Researcher: The target is an HTH cro/C1-type domain-containing protein from Actinomycetes: MPRRERPLDPGDSDLLRFATDLRRLREKAGGPSYRAMATRAHYSAASLSEAAGGRRLPTRSLTLAYVRVCGGNLAEWEQRWRRLVSGACPVRRPCC

The starting design is an 82-residue minibinder: HHQQQEELSEEEVEAIVDDMIEEAEQNGLLDRPDATEAELYRFLSERLLPEITRRIFRKFLRKYRRAVRRRQRQQEEEEENN

In silico complex, binder last:
Amino acid sequence: MPRRERPLDPGDSDLLRFATDLRRLREKAGGPSYRAMATRAHYSAASLSEAAGGRRLPTRSLTLAYVRVCGGNLAEWEQRWRRLVSGACPVRRPCC
Amino acid sequence: HHQQQEELSEEEVEAIVDDMIEEAEQNGLLDRPDATEAELYRFLSERLLPEITRRIFRKFLRKYRRAVRRRQRQQEEEEENN
């Protein structure tokens, strides 16, 4: 049974929106640099920058650390994150 | 500018370690049984603050080596099945 669905990369557009919203959250928090965030987040500035980069989904802990440092709603962002993980089941090759 | 080190709870440590194992998998490190401890430490240091890396490194290394060995065993079994 082949996957016929023509998946538009819904994960990609969702990732871009997720990343955009993280950047917006940082701006609402006063635009702290990623270096300034790193001390309280426990992740490097590079990891925090990548979380908002839109290239791949950050891990749950990294997401929540970013959100926490920026004063965002942890429950809301965890729920968003879980939806992206669950909704990211695109094509899979049946070969093995 | 005294760092206010909120104690990292054991739950936070475990979560960061699991995140780093997932990162290692995504970066192909689980397919590299020859990766040195220095390479693995650098991998964490690029992603975490230095003190966090030091605190979690031993637990990460233990889980990493288990994951690598499990992946190798599965691959060897599949190759023998051919």

Where do they meet?

Modeller: The site spans the target's loop residues His42 to Ser44 and Arg56 to Thr59, plus helical residues including Ala38, Ser47 and Ser61. All structures and binding effects here are computed, not measured. Each candidate is compared with the reference, the best design so far.

Researcher: Would Glu46His, in the binder's second helix, tighten or loosen the grip?

Modeller: Neither, the predictions say. Both residues hydrogen-bond to the target's Ser44 through their backbone, which probably explains why the side chain matters little.

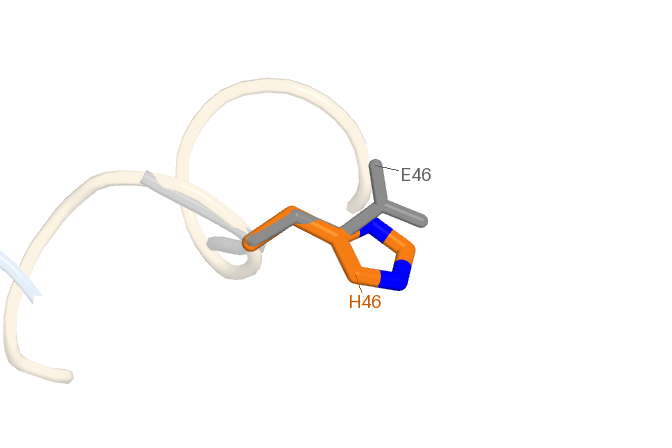
Glu46His, with the old side chain gray and the new one orange; target residues are blue in close-ups, but none is near enough to appear here. Here and below, any dashes link polar atoms that lie close in one sampled model; the text follows the consensus of the predictions, so the two can differ.

Researcher: Does Asp19Tyr, in the first helix, cost us any binding?

Modeller: Yes, predicted binding falls. Aspartate hydrogen-bonds to the target's Tyr43 and Thr59 and rests against Thr59 and Ser61. Tyrosine yields no reliable pose, perhaps because its ring is too bulky for this polar spot.

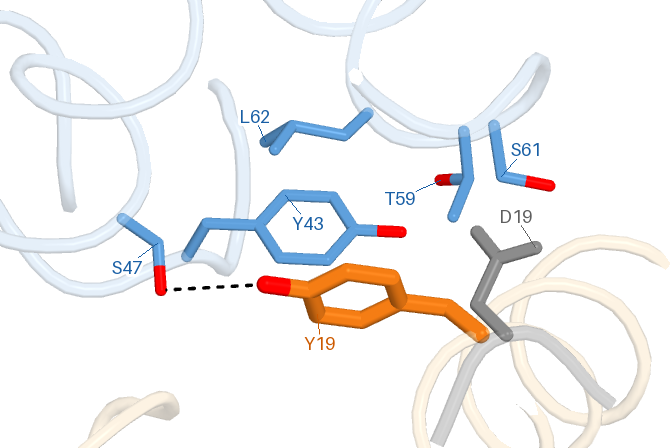
Asp19Tyr with target Tyr43, Ser47, Thr59, Ser61 and Leu62.

Researcher: Does Glu23Ile bind more tightly or more loosely than the reference?

Modeller: More loosely, as modelled. This first-helix glutamate forms a salt bridge with the target's Arg56. Isoleucine offers nothing polar in its place, which may be why the binder cannot be placed with confidence.

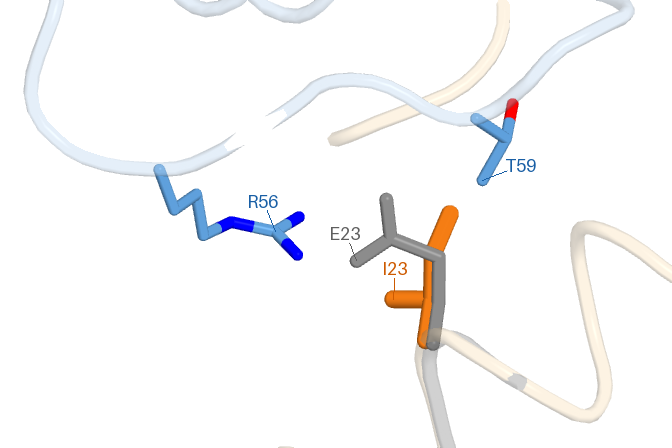
Glu23Ile, laid onto the earlier design's pose, with target Arg56 and Thr59.

Researcher: True or false: Asp19Gln would boost affinity.

Modeller: False; predicted affinity stays level. Glutamine loses aspartate's hydrogen bonds, touching only the target's Ser61, and the pose shifts. The binder's Arg47, Leu48 and Leu49 give up contacts, while its Ile16 reaches the target's His42, Met20 meets Tyr43, and Glu22 forms a salt bridge with Arg60. These changes seem to offset each other, and we keep Asp19.

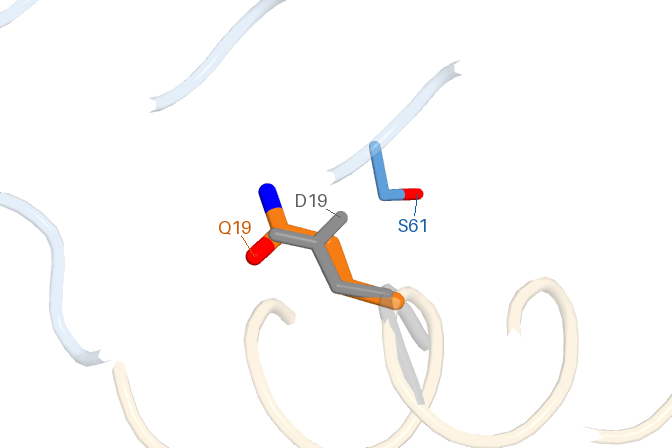
Asp19Gln with target Ser61, the old binder laid onto the new pose.

Researcher: Can you tell me whether Ala15Ser improves or worsens binding?

Modeller: It looks neutral in the prediction. Alanine, on the first helix, only grazes the target's Ser61. Serine adds a hydrogen bond to it, but at the interface's edge that may be worth little more than a bond to water.

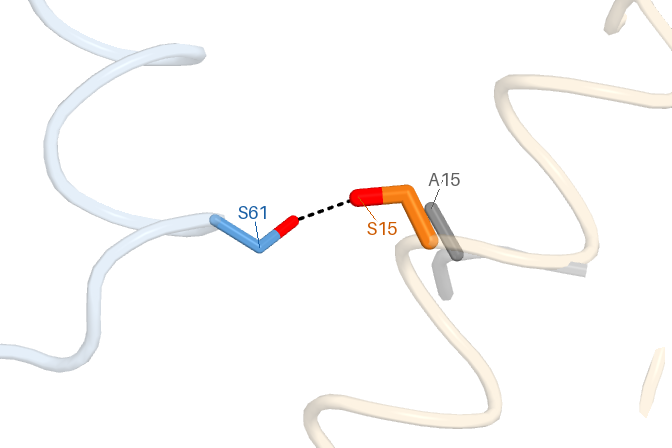
Ala15Ser with target Ser61.

Researcher: Does Ala15Tyr disrupt the association?

Modeller: Yes, it is predicted to. Where alanine brushes the target's Ser61, tyrosine leaves no dependable pose. A large, rigid ring may be hard to accommodate there.

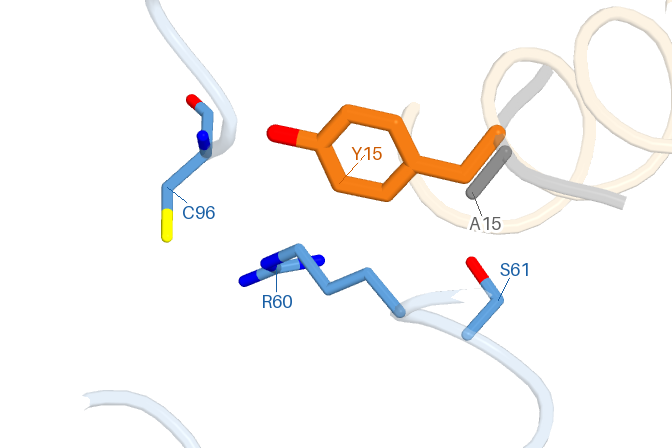
Ala15Tyr with target Arg60, Ser61 and Cys96.

Researcher: Would Ile52Lys, in the third helix, tighten or loosen the grip?

Modeller: Loosen it, by the calculations. Isoleucine lies against the target's His42, and with lysine the pose becomes uncertain. A flexible, charged side chain is probably a poor partner for that ring.

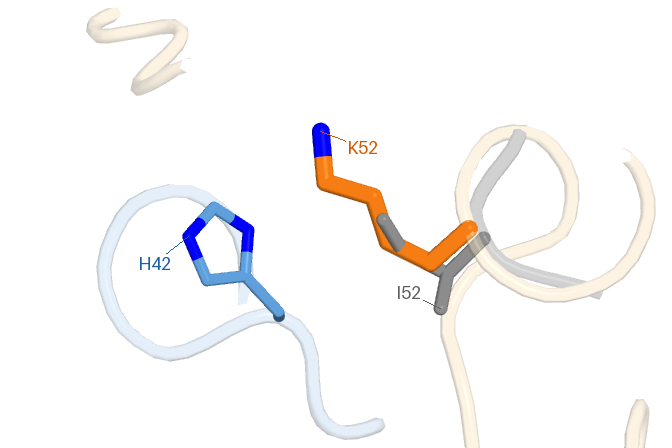
Ile52Lys with target His42.

Researcher: Does Ile52Asn cost us anything?

Modeller: Yes, modelled binding weakens, again without a trustworthy pose. Asparagine is uncharged, so the shared problem is probably the loss of a nonpolar surface against the target's His42. The starting design is still the reference.

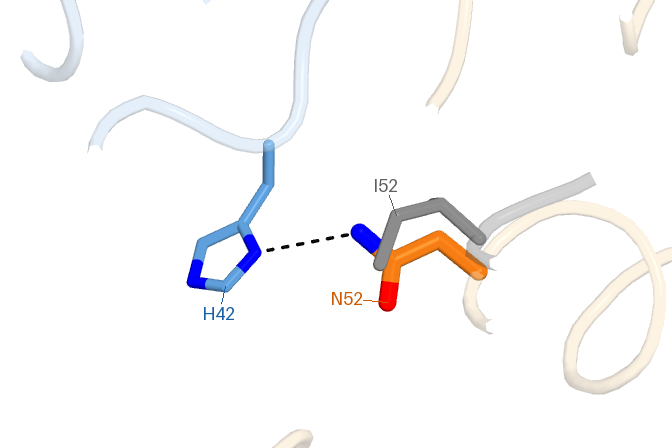
Ile52Asn with target His42.

Researcher: Is binding tighter or looser with Gln26Arg?

Modeller: Far tighter, the predictions say. Glutamine, on the first helix, hardly reaches the target's Arg56. Arginine, a longer hydrogen-bond donor, bonds to the backbone of the target's Leu57, which apparently outweighs having Arg56's positive charge close by. This candidate becomes the reference.

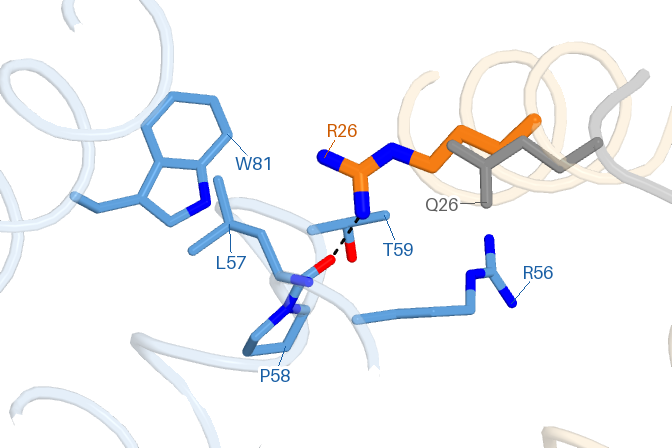
Gln26Arg with target Arg56, Leu57, Pro58, Thr59 and Trp81.

Researcher: True or false: Arg47Met would boost affinity.

Modeller: False; predicted affinity drops sharply. Methionine preserves this second-helix residue's backbone hydrogen bonds to the target's Ser44 and Ser47, and even removes a like charge near Arg56. The contacts do not explain the loss. Arg47 stays.

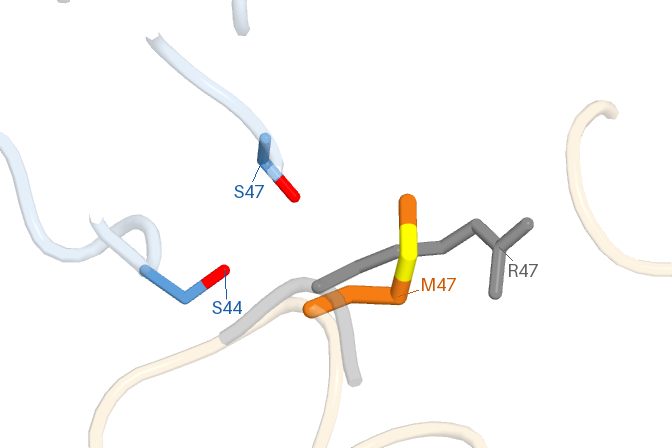
Arg47Met with target Ser44 and Ser47.

Researcher: Does Arg26Glu improve or worsen binding?

Modeller: It worsens predicted binding greatly, and no convincing pose emerges. Glutamate's side chain cannot donate arginine's hydrogen bond to the backbone of the target's Leu57, a likely reason.

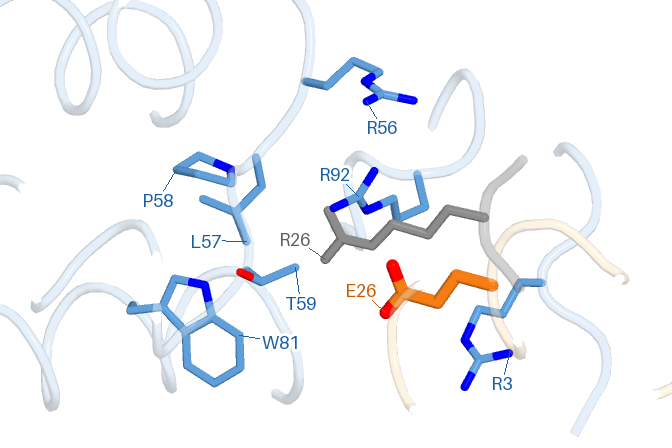
Arg26Glu with nearby target residues, including Arg56, Leu57, Pro58 and Thr59.

Researcher: Does Glu23Thr disrupt the association?

Modeller: No, association is predicted to improve. In the reference, glutamate pairs with the target's Arg56 and leans on Thr59, whereas threonine only skims Thr59. The salt bridge thus looks dispensable, though the contacts do not explain the gain. A small polar residue may suit this spot better than isoleucine, but that mutation was assessed before Arg26 was present. Thr23 joins Arg26 in the reference.

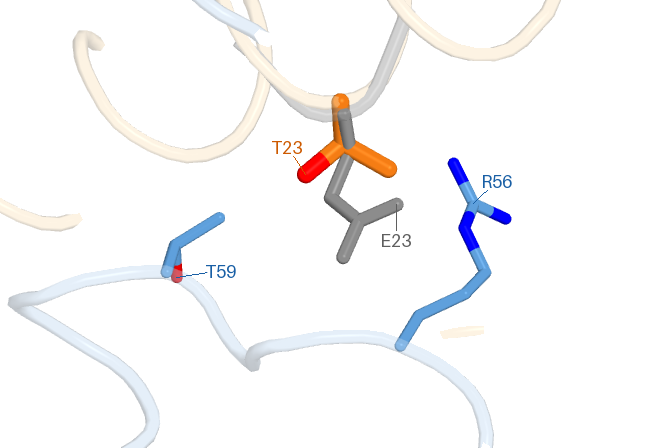
Glu23Thr with target Arg56 and Thr59.

Researcher: With Thr23 in place, would Arg26Glu tighten or loosen the grip?

Modeller: Loosen it greatly, as modelled. This time glutamate forms a salt bridge with the target's Arg56, but the bond to Leu57's backbone is gone. That bond seems more valuable than matching charges, so Arg26 stays.

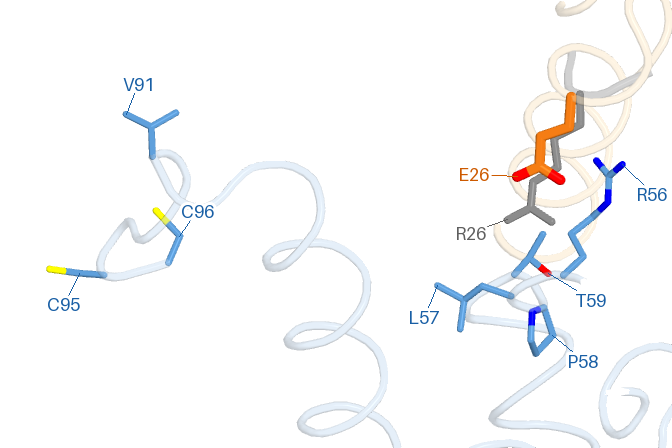
Arg26Glu with nearby target residues, including Arg56, Leu57, Thr59 and Cys95.

Researcher: Does Leu49Val, in the loop after the second helix, cost us any binding?

Modeller: No, it gains predicted binding. Leucine nestles against the target's Ala38, Thr39 and His42. Valine gives up Thr39, keeps the other two, and adds a backbone-to-backbone hydrogen bond with His42. The shorter side chain may let the main chains draw closer. Val49 is carried forward.

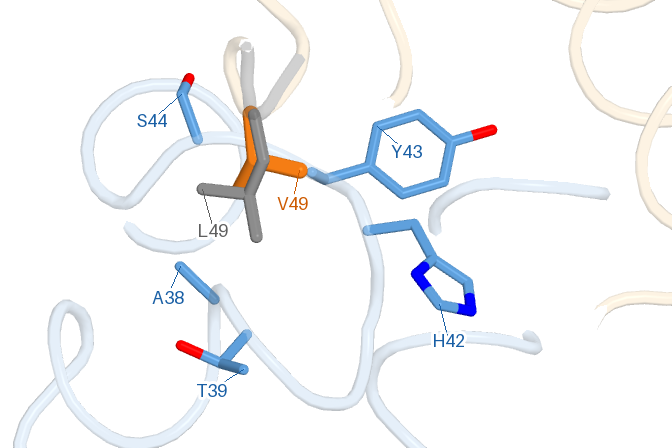
Leu49Val with target Ala38, Thr39, His42, Tyr43 and Ser44.

Researcher: Does Ala15Arg bind more tightly or more loosely than this reference?

Modeller: Neither; it is expected to bind about as well. Alanine grazes the target's Ser61, and arginine only lightly touches Arg60 and Ser61. Unlike tyrosine's ring, its flexible chain can presumably bend out of the way.

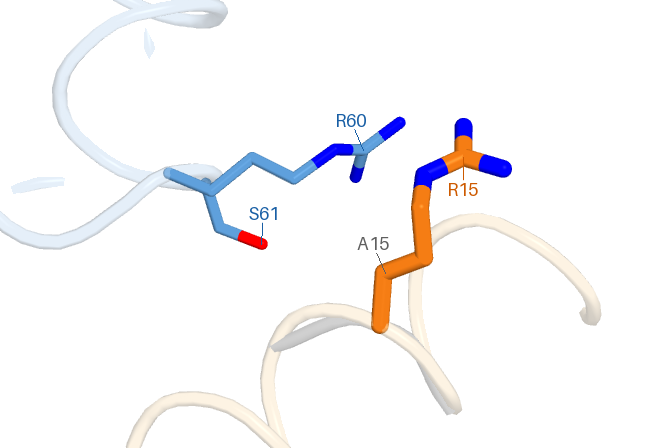
Ala15Arg with target Arg60 and Ser61.

Researcher: True or false: Glu46Lys would boost affinity.

Modeller: False; computed affinity stays level. Reversing the charge leaves the backbone hydrogen bond to the target's Ser44 intact, consistent with a side chain that plays little part in the interface.

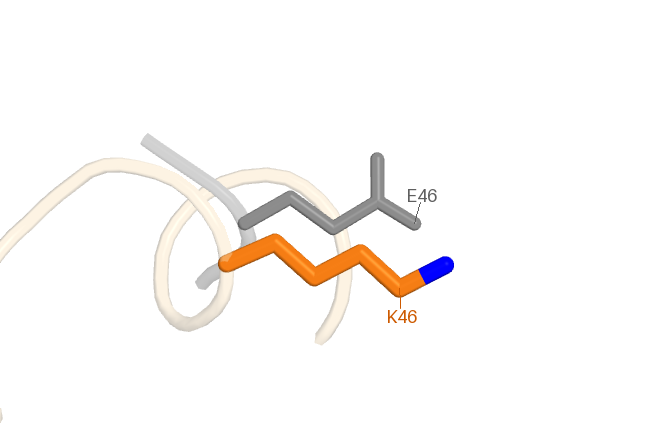
Glu46Lys, with no target residue near enough to be drawn.

Researcher: Can you tell me whether Glu46Ser improves or worsens binding?

Modeller: Neither, in the prediction. Serine makes the same backbone bond to the target's Ser44, so side-chain length seems as unimportant here as charge.

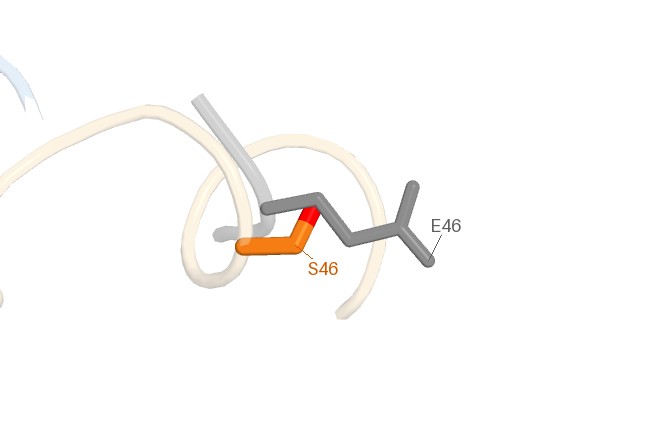
Glu46Ser, with no target residue close enough to appear.

Researcher: Does Ile52Val disrupt the association?

Modeller: No, predicted association is essentially unaffected. Valine sits against the target's His42 as isoleucine does. Unlike lysine and asparagine, it keeps a branched, nonpolar surface, which is probably what this contact needs. The reference retains Ile52.

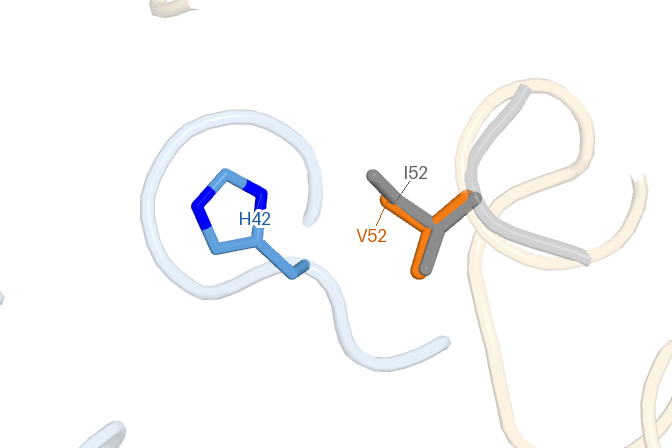
Ile52Val with target His42.

Researcher: Which design comes out best overall?

Modeller: The one carrying Glu23Thr + Gln26Arg + Leu49Val. It is predicted to bind far better than the start, with a confidently modelled interface.

Its sequence is: HHQQQEELSEEEVEAIVDDMIETAERNGLLDRPDATEAELYRFLSERLVPEITRRIFRKFLRKYRRAVRRRQRQQEEEEENN

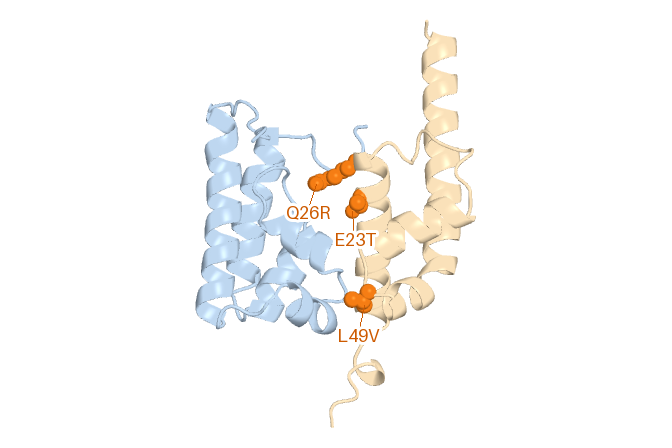
The final complex, with the target pale blue, the binder pale orange, and the side chains changed by Glu23Thr + Gln26Arg + Leu49Val as orange spheres.

Researcher: So what does this target want from a binder?

Modeller: Along the binder's first helix, the predictions favor arginine at 26, hydrogen-bonding to the backbone of the target's Leu57, and small, polar threonine at 23. Aspartate at 19 bonds to the target's Tyr43 and Thr59, though glutamine is tolerated in a shifted pose.

Around the target's His42, they favor compact nonpolar side chains: valine at binder position 49 and isoleucine or valine at 52. The binder's Leu8 also touches His42 and its Leu48 covers Tyr43, but neither was varied. Binder positions 46 and 47 hold the target's Ser44 through their backbones; 46 accepts varied polar side chains, while 47 is best left as arginine.

The predictions argue against tyrosine at 15 or 19, isoleucine at 23, methionine at 47, and polar residues at 52. They also argue against glutamate at 26, however attractive its charge looks beside the target's Arg56.